The target is TLD domain-containing protein 2-like, from Actinopterygii.

Target sequence: MLRAMHYSPLVNHLNEAPVSDESSDEDDKECETCRSTGANENSSNSDLSAENTCRPPGISNEDSCEPILTGESKVLLGEQIKQISMHFPPRLTACTWTLEYSTMKHGTSLRTLYRSMHGLDCSTFMVIKDTDGQVFGAFCSSPLRVSDCFYGTGETFLFSFSPELQVFKWTSENSFFVKGNLDSFAFGGGRGIFGLWLDGDLYHGRSHTCDTFNNNILSKTEDFFVHVMEVWALK

Starting minibinder: QEYVEVHFLNIDWERFSLAYLERQLAYARRVLARREAGEPLGPDMMYSDLTADEVREIIRRLEAAIERKRRAAQ

Predicted complex (target, then binder):
Amino acid sequence: MLRAMHYSPLVNHLNEAPVSDESSDEDDKECETCRSTGANENSSNSDLSAENTCRPPGISNEDSCEPILTGESKVLLGEQIKQISMHFPPRLTACTWTLEYSTMKHGTSLRTLYRSMHGLDCSTFMVIKDTDGQVFGAFCSSPLRVSDCFYGTGETFLFSFSPELQVFKWTSENSFFVKGNLDSFAFGGGRGIFGLWLDGDLYHGRSHTCDTFNNNILSKTEDFFVHVMEVWALK
Amino acid sequence: QEYVEVHFLNIDWERFSLAYLERQLAYARRVLARREAGEPLGPDMMYSDLTADEVREIIRRLEAAIERKRRAAQ
């Protein structure tokens, strides 16, 4: 299989700067309470894992909306995890985060990333810290996979910390949520370019404003280089 | 939220506003022009995996959708 065409990252500069005056969606529709469905007794998980998770004792009921991580993130701080989890769909209130892939643990291979996603049937959360220390990524309602199409749901979003959290939700302009190629993958589309794109080496990436999310450039510049990337399964 | 799969050659362009379609047509024409000039397409460009014939088909579909929306606005 001949895959010899290497694209130079430096020739991606299109001189059109489509400045959309679409007012940003107001992101202050945060959940007012951690009790999204009333009774707040999501007890099946708490029965099994309370003694094995090393959770601090004495967590109040207000803090019970915090997600439970089965491992340590090398990218996100606890406050960032709390902030971003408030933007997940309500069905993921108090979800468990399981680390499925990390470039620090599993290498920098897109093939390995796709393999780690195989057989999952859950939402996924990808977070990147680049070599400039910028933190950004995407939420998806399904696992990352190889596809010849865009796929996903309107729950998909992009985000960045600079250091303030910004969440870029679906604009409804198109349905170009996620596309997984053999040697790259991307989130968002329109204007002829992806909103967030990663090369198969999981090192070089690009970010542009796209119609799907009306996002800012997620890093400091259009080109970024991954220091750490993590992909979490959310259940 | 409804799960969707969207292939480039099966996009229902009729659901989009005229302004959106005109922007998409401009982008598709630029991609075609670069490909026909032998200029490399960036790997982060949405149509970089498509052949010139596939991009021409997208352009034809966009043009048809724009025409129908302009007639409906008269």
């Amino acid at each position: 299989m001949l895959r010899a065409m290497h694209y130079s990252p430096l020739v991606n500069h299109l001189n059109e700067a489509p400045v959309s005056d679409e007012s940003s969606d107001e992101d202050d529709k945060e959940c007012e309470t951690c009790r999204s469905t009333g009774a707040n007794e999501n007890s099946s998980n708490s029965d099994l894992s309370a003694e094995n998770t090393c959770r601090p004792p004495g967590i109040s009921n207000e803090d019970s909306c915090e997600p439970i991580l089965t491992g340590e993130s090398k990218v996100l701080l606890g406050e960032q995890i709390k902030q971003i989890s408030m933007h997940f769909p309500p069905r993921l209130t108090a979800c468990t985060w399981t680390l499925e892939y990390s470039t620090m643990k599993h290498g920098t291979s897109l093939r390995t990333l796709y393999r780690s996603m195989h057989g999952l049937d859950c939402s996924t959360f990808m977070v990147i810290k680049d070599t400039d220390g910028q933190v950004f990524g995407a939420f998806c309602s399904s696992p990352l996979r190889v596809s010849d199409c865009f796929y996903g749901t309107g729950e998909t979003f992009l985000f960045s910390f600079s250091p303030e959290l910004q969440v870029f939700k679906w604009t409804s302009e198109n349905s170009f949520f996620v596309k997984g190629n053999l040697d790259s993958f991307a989130f968002g589309g329109g204007r002829g370019i992806f909103g967030l794109w990663l090369d198969g080496d999981l090192y070089h990436g690009r970010s542009h404003t796209c119609d799907t999310f009306n996002n800012n450039i997620l890093s400091k510049t259009e080109d970024f280089f991954v220091h750490v990337m993590e992909v979490w399964a959310l259940k | 939220q409804e799960y969707v799969e969207v292939h480039f050659l099966n996009i229902d362009w009729e659901r989009f506003s005229l302004a959106y379609l005109e922007r998409q047509l401009a982008y598709a024409r630029r991609v075609l022009a670069r490909r026909e000039a032998g200029e490399p397409l960036g790997p982060d460009m949405m149509y970089s995996d498509l052949t010139a014939d596939e991009v021409r088909e997208i352009i034809r579909r966009l043009e048809a959708a724009i025409e129908r929306k302009r007639r409906a606005a008269q």

Every structure here is predicted, and every effect is computed from the modelled interface rather than measured.

## Step 1: R30K+R34K+D44E+M46L

With R30K+R34K+D44E+M46L, predicted affinity falls, and the starting design remains the current lead. The variant cannot be placed reliably, so only the old contacts offer clues. Neither binder arginine has a steady partner, but Asp44 forms a salt bridge with target Arg206, and Met46 nestles among target Phe150, Phe176 and the stretch from Gly189 to Phe194. These two loop edits are the likelier cause, though neither is isolated.

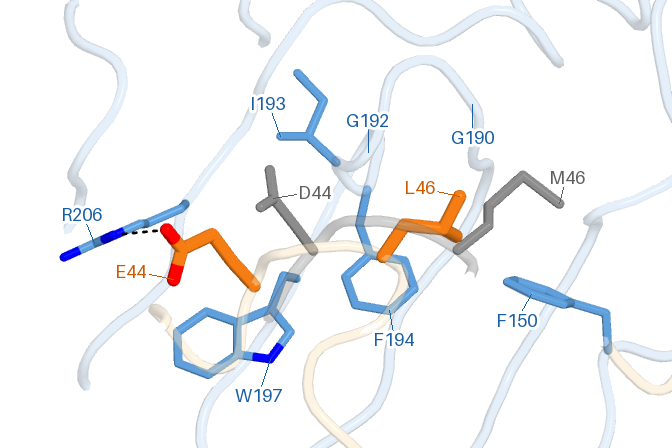
M46L and D44E, with old side chains gray, new ones orange, and target residues including Phe150, Phe194 and Arg206 blue. In every panel, a dashed line is a polar contact in that particular model; only those that persist from model to model count as bonds in the text.

## Step 2: E54Q

E54Q is predicted to diminish binding and is dropped. Binder Glu54, in the second helix, makes no lasting contact with the target, and the variant's placement is uncertain. The contacts do not explain this loss.

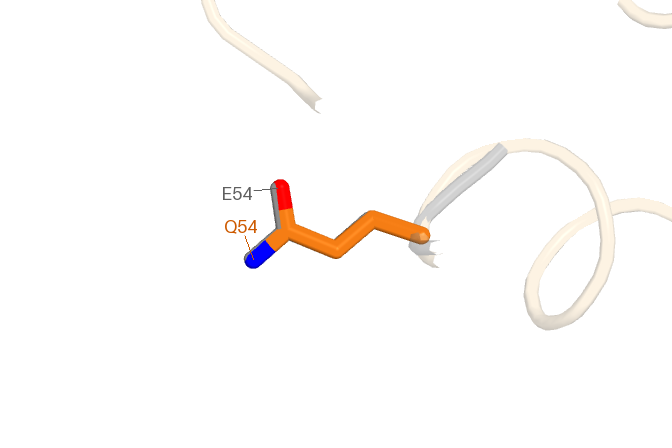
E54Q overlaid on the earlier pose, with no target residue near enough to draw.

## Step 3: H7F

H7F is predicted to destabilize the complex severely and is discarded. Binder His7 rests against target Cys149, just past the binder's strand. Phenylalanine yields no dependable pose, perhaps because this spot suits a smaller, more polar ring.

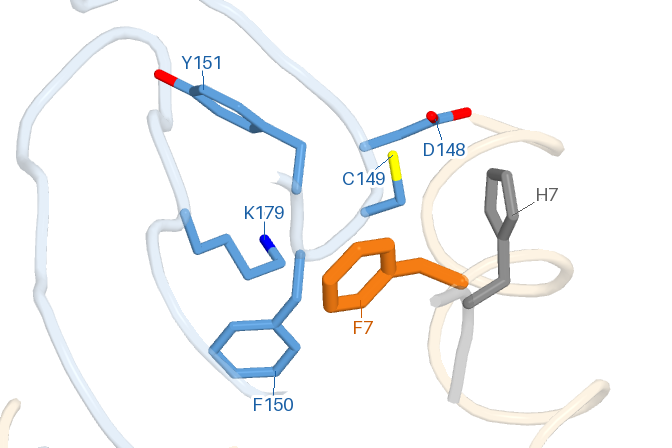
H7F on the earlier pose, near target Asp148, Cys149 and Phe150.

## Step 4: M46Y

Predicted affinity falls sharply with M46Y, so methionine stays. Binder Met46 lies among target Phe150, Phe176, Ile193, Phe194 and nearby glycines, and its backbone hydrogen-bonds to that of target Gly192. The variant has no reliable placement. A flexible methionine can plausibly follow contours that a rigid, hydroxyl-tipped ring cannot.

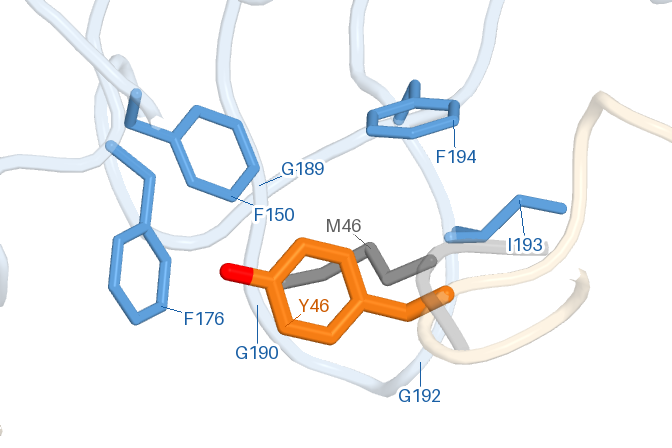
M46Y on the earlier pose, among target Phe150, Phe176, Gly192 and Phe194.

## Step 5: V6M+R15F+L41F

V6M+R15F+L41F is predicted to be very harmful and is not kept. Of these binder residues, only Val6 steadily engages the target, pairing with the backbone of Phe150 and leaning on Phe176. Losing a strand-favoring valine may weaken that pairing, but with three edits and no trustworthy pose, the cause stays open.

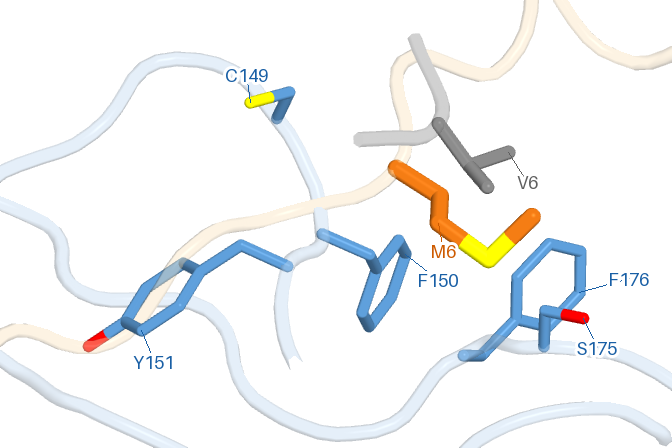
V6M on the earlier pose, beside target Phe150 and Phe176.

## Step 6: R23E

R23E is predicted to boost binding and becomes the current lead. In the binder's first helix, Arg23 only grazes target Asp211, whereas Glu23 forms a salt bridge with target Arg191. The pose shifts: binder Tyr20 replaces Tyr27 against that arginine and loses its hydrogen bond to target Asn174, while binder Asp44 loses its backbone bond to target Phe194. The new charge pairing apparently outweighs these losses.

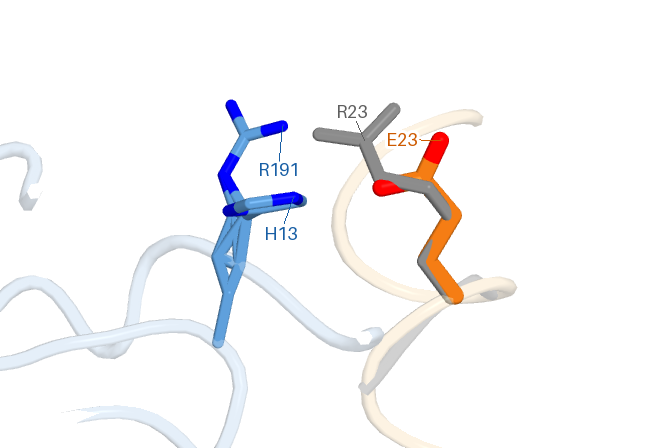
R23E with the old binder laid onto the new pose, near target Arg191 and His13.

## Step 7: V6M+E23L+Q24N

V6M+E23L+Q24N is predicted to diminish binding greatly, leaving the current lead in place. No convincing pose emerges. Leucine cannot keep the salt bridge from binder Glu23 to target Arg191, which binder Gln24 also brushes, and the strand again loses Val6. Either loss could contribute.

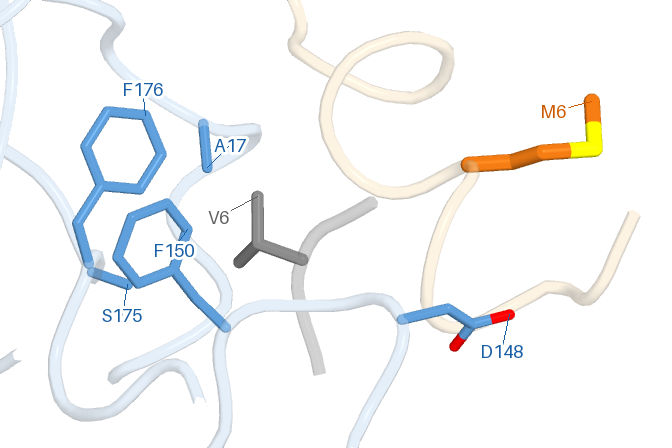
V6M on the earlier pose, with target Asp148, Phe150 and Phe176.

## Step 8: Y27W

With Y27W, predicted affinity falls, and the edit is set aside. Both rings at this binder helix position lie against target Gly192. The larger indole gains no steady partner and the pose shifts, suggesting that the extra bulk is awkward here.

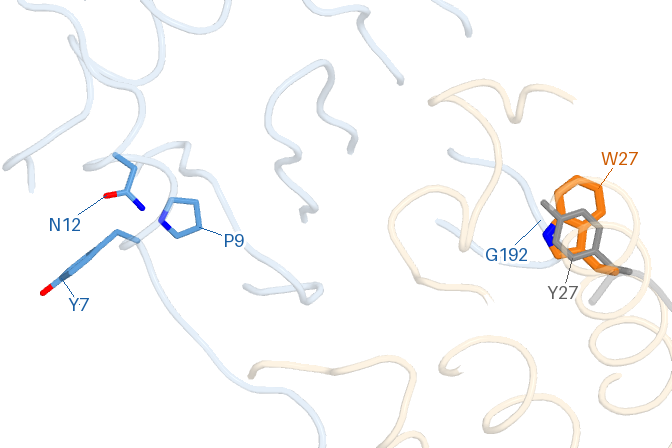
Y27W near target Gly192, Tyr7, Pro9 and Asn12.

## Step 9: Y20E

Y20E is predicted to destabilize the complex and is dropped. Binder Tyr20 lies against target Arg191, but in the shifted pose Glu20 sits close to target Glu173 and Asp211. Repulsion and lost packing probably explain why an acid suits position 23 but not this site one helical turn away.

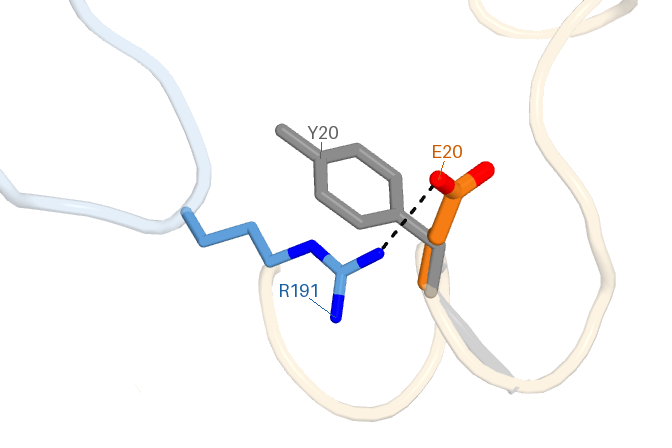
Y20E beside target Arg191, with the old binder laid onto the new pose.

## Step 10: D44W

Predicted affinity rises with D44W, which joins R23E in the current lead. Binder Asp44 touches target Trp197 and forms a salt bridge with target Arg206. Trp44 gives up the bridge but, in a shifted pose, contacts both residues and target His204 too. A broad ring seems worth more than a charge against these flat side chains.

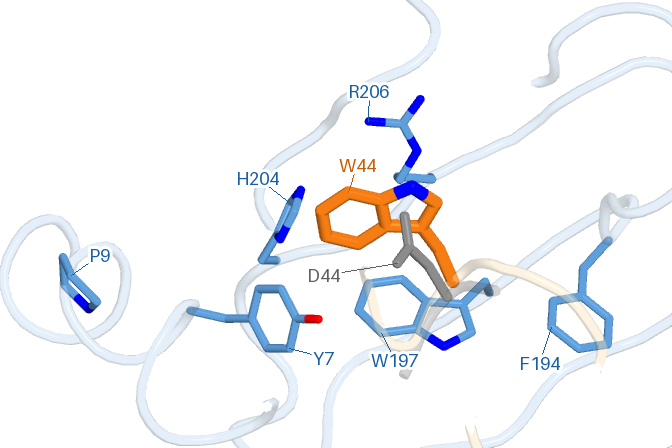
D44W with target Phe194, Trp197, His204 and Arg206.

## Step 11: F16M+Q24E+P43K+D49S

F16M+Q24E+P43K+D49S is predicted to stabilize the complex, and all four edits are carried forward. Binder Lys43 keeps proline's contacts with target Trp197 and adds salt bridges to target Asp183 and Asp199. Binder Glu24 retains the hydrogen bond to the backbone of target Arg191 and now packs against that residue. As the pose shifts, binder Tyr20 reaches target Asp211.

There are losses too. Binder Met16 only skims target Asn174, where Phe16 rested, and target Lys179 loses both its salt bridge with binder Asp49 and its contact with binder Phe8. The lysine's bridges are an attractive explanation for the gain, but no edit is tested alone.

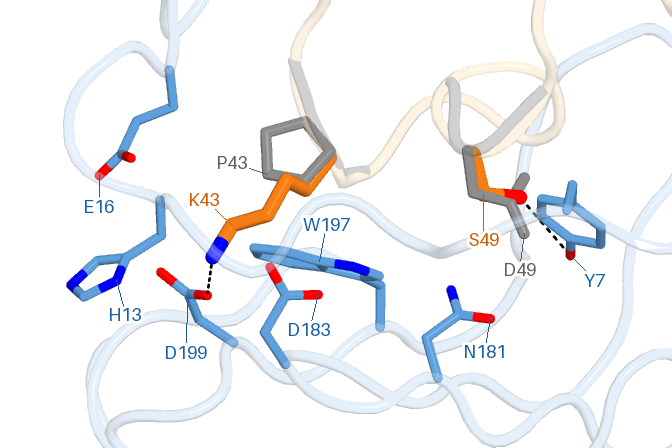
P43K and D49S with the old binder laid onto the new pose, near target Asn181, Asp183, Trp197 and Asp199.

## Step 12: Y3S+V6I+F8N+Y27H

Predicted affinity falls steeply with Y3S+V6I+F8N+Y27H, and the current lead stands. Binder Ser3 loses tyrosine's hydrogen bond to target Arg145 and its packing along target Tyr151 to Thr153. Binder Ile6 and Asn8 both let go of target Phe150. Binder His27 still meets target Gly192, and binder Tyr20 regains its bond to target Asn174, so the damage probably lies in and around the strand.

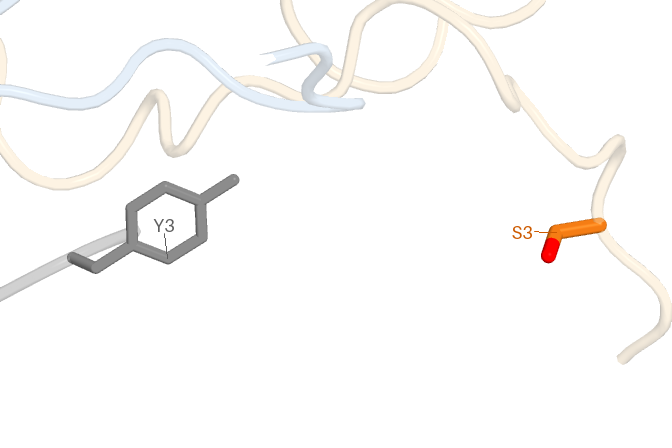
Y3S with the old binder laid onto the new pose and no target residue close enough to show.

## Step 13: H7N+E23D+R61H

H7N+E23D+R61H is predicted to be harmful and is not adopted. Binder Asn7 still touches target Cys149, binder Asp23 keeps the bridge to target Arg191, and position 61 has no steady partner either way. Binder Tyr20 even recovers its bond to target Asn174, so the contacts leave this result unexplained.

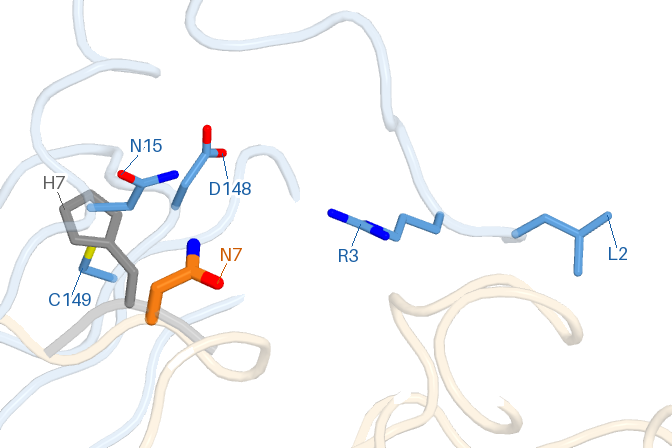
H7N beside target Asp148 and Cys149.

## Step 14: Y20I+Y27A+M45F

Y20I+Y27A+M45F is predicted to be helpful and becomes the current lead. The binder's smaller Ile20 and Ala27 only graze the region around target Arg191 where the tyrosines packed, while Phe45 settles against target Ile193, replacing a scarcely engaged methionine. Elsewhere, binder Met16 meets target Phe176, binder Glu24 bonds to the backbone of target Gly192, and binder Trp44 pairs backbones with target Phe194. Trimming the helix may let its neighbors seat better, though the edits' contributions cannot be separated.

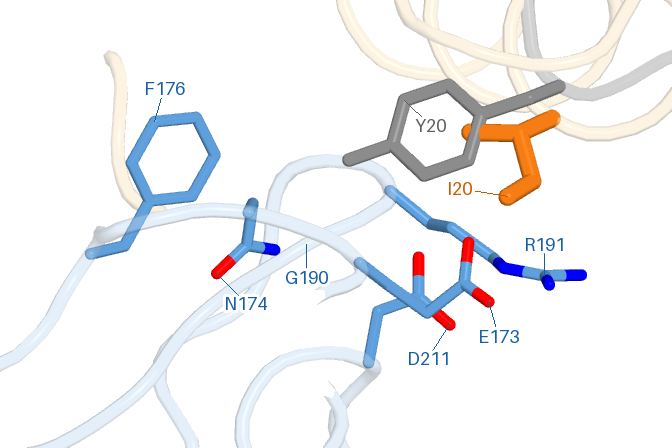
Y20I among target Glu173, Asn174, Arg191 and Asp211.

## Step 15: E5N+M16A+E24D

E5N+M16A+E24D is predicted to destabilize the complex badly and is discarded. The variant cannot be positioned with confidence, but each edit threatens a contact. Binder Asn5 lacks the charge for the bridge to target Arg145, Ala16 offers little to target Phe176, and Asp24 may be too short to reach the backbone of target Arg191 and Gly192.

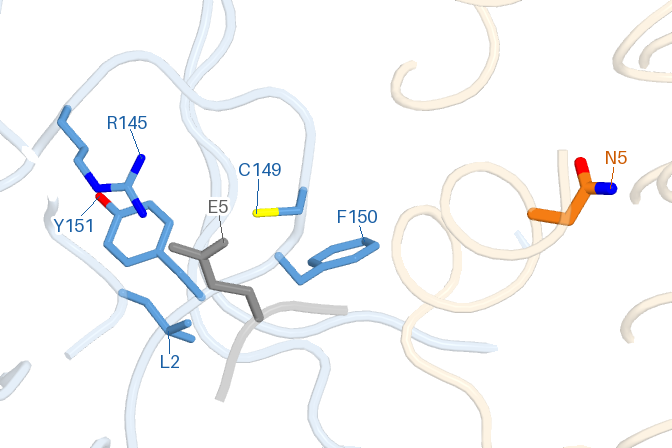
E5N on the earlier pose, near target Arg145 and Cys149.

## Step 16: V4Y+E5W+V6Q

With V4Y+E5W+V6Q, predicted affinity falls a long way, and the edits are not kept. The binder's strand loses its backbone pairing with target Gly152 and Phe150 and its bridge to target Arg145. In a different pose, binder Tyr4 lies against target Phe150, Lys179 and Phe194 and bonds to target Asn181, Trp5 has no steady partner, and Gln6 meets target Val11. These contacts seem a poor substitute for the paired strand.

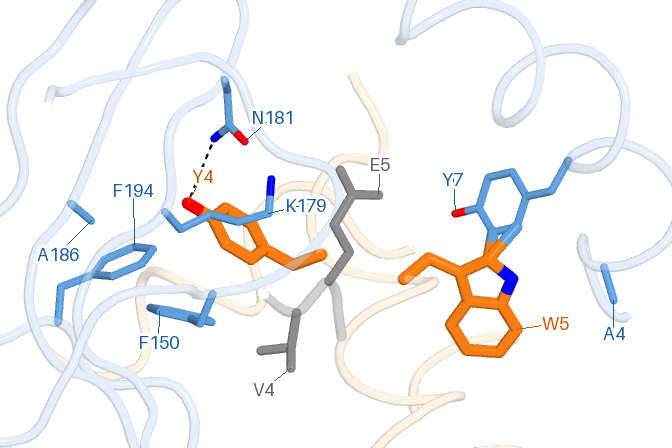
V4Y and E5W with the old binder laid onto the new pose, near target Phe150, Lys179, Asn181 and Phe194.

The best design overall comes from step 14. It carries F16M+Y20I+R23E+Q24E+Y27A+P43K+D44W+M45F+D49S, its interface is confidently modelled, and its predicted affinity is far above that of the start.

Final sequence: QEYVEVHFLNIDWERMSLAILEEELAAARRVLARREAGEPLGKWFMYSSLTADEVREIIRRLEAAIERKRRAAQ

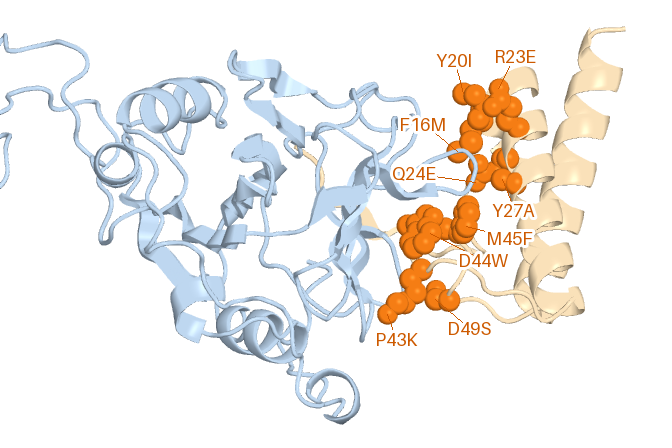
The final complex, with the target pale blue, the binder pale orange, and side chains that differ from the start as orange spheres.

Against this target, the predictions favor a short binder strand in which Val4 and Val6 pair with the backbone of target Gly152 and Phe150, while Tyr3 and Glu5 hold target Arg145 and His7 rests on target Cys149. In the binder's first helix, they favor glutamate at 23, and probably at 24, facing target Arg191. In the binder's loop, they favor a flexible Met46 among the target's phenylalanines and a broad aromatic at 44 against target Trp197 and Arg206. Binder Lys43, facing target Asp183 and Asp199, also looks useful, as do Phe45 and smaller nonpolar residues at 20 and 27, though these are supported only in combination.

The predictions argue against rebuilding the binder's strand, and against phenylalanine at 7, tryptophan at 27 or tyrosine at 46. They also disfavor an acid at binder position 20, where it meets the like charges of target Glu173 and Asp211.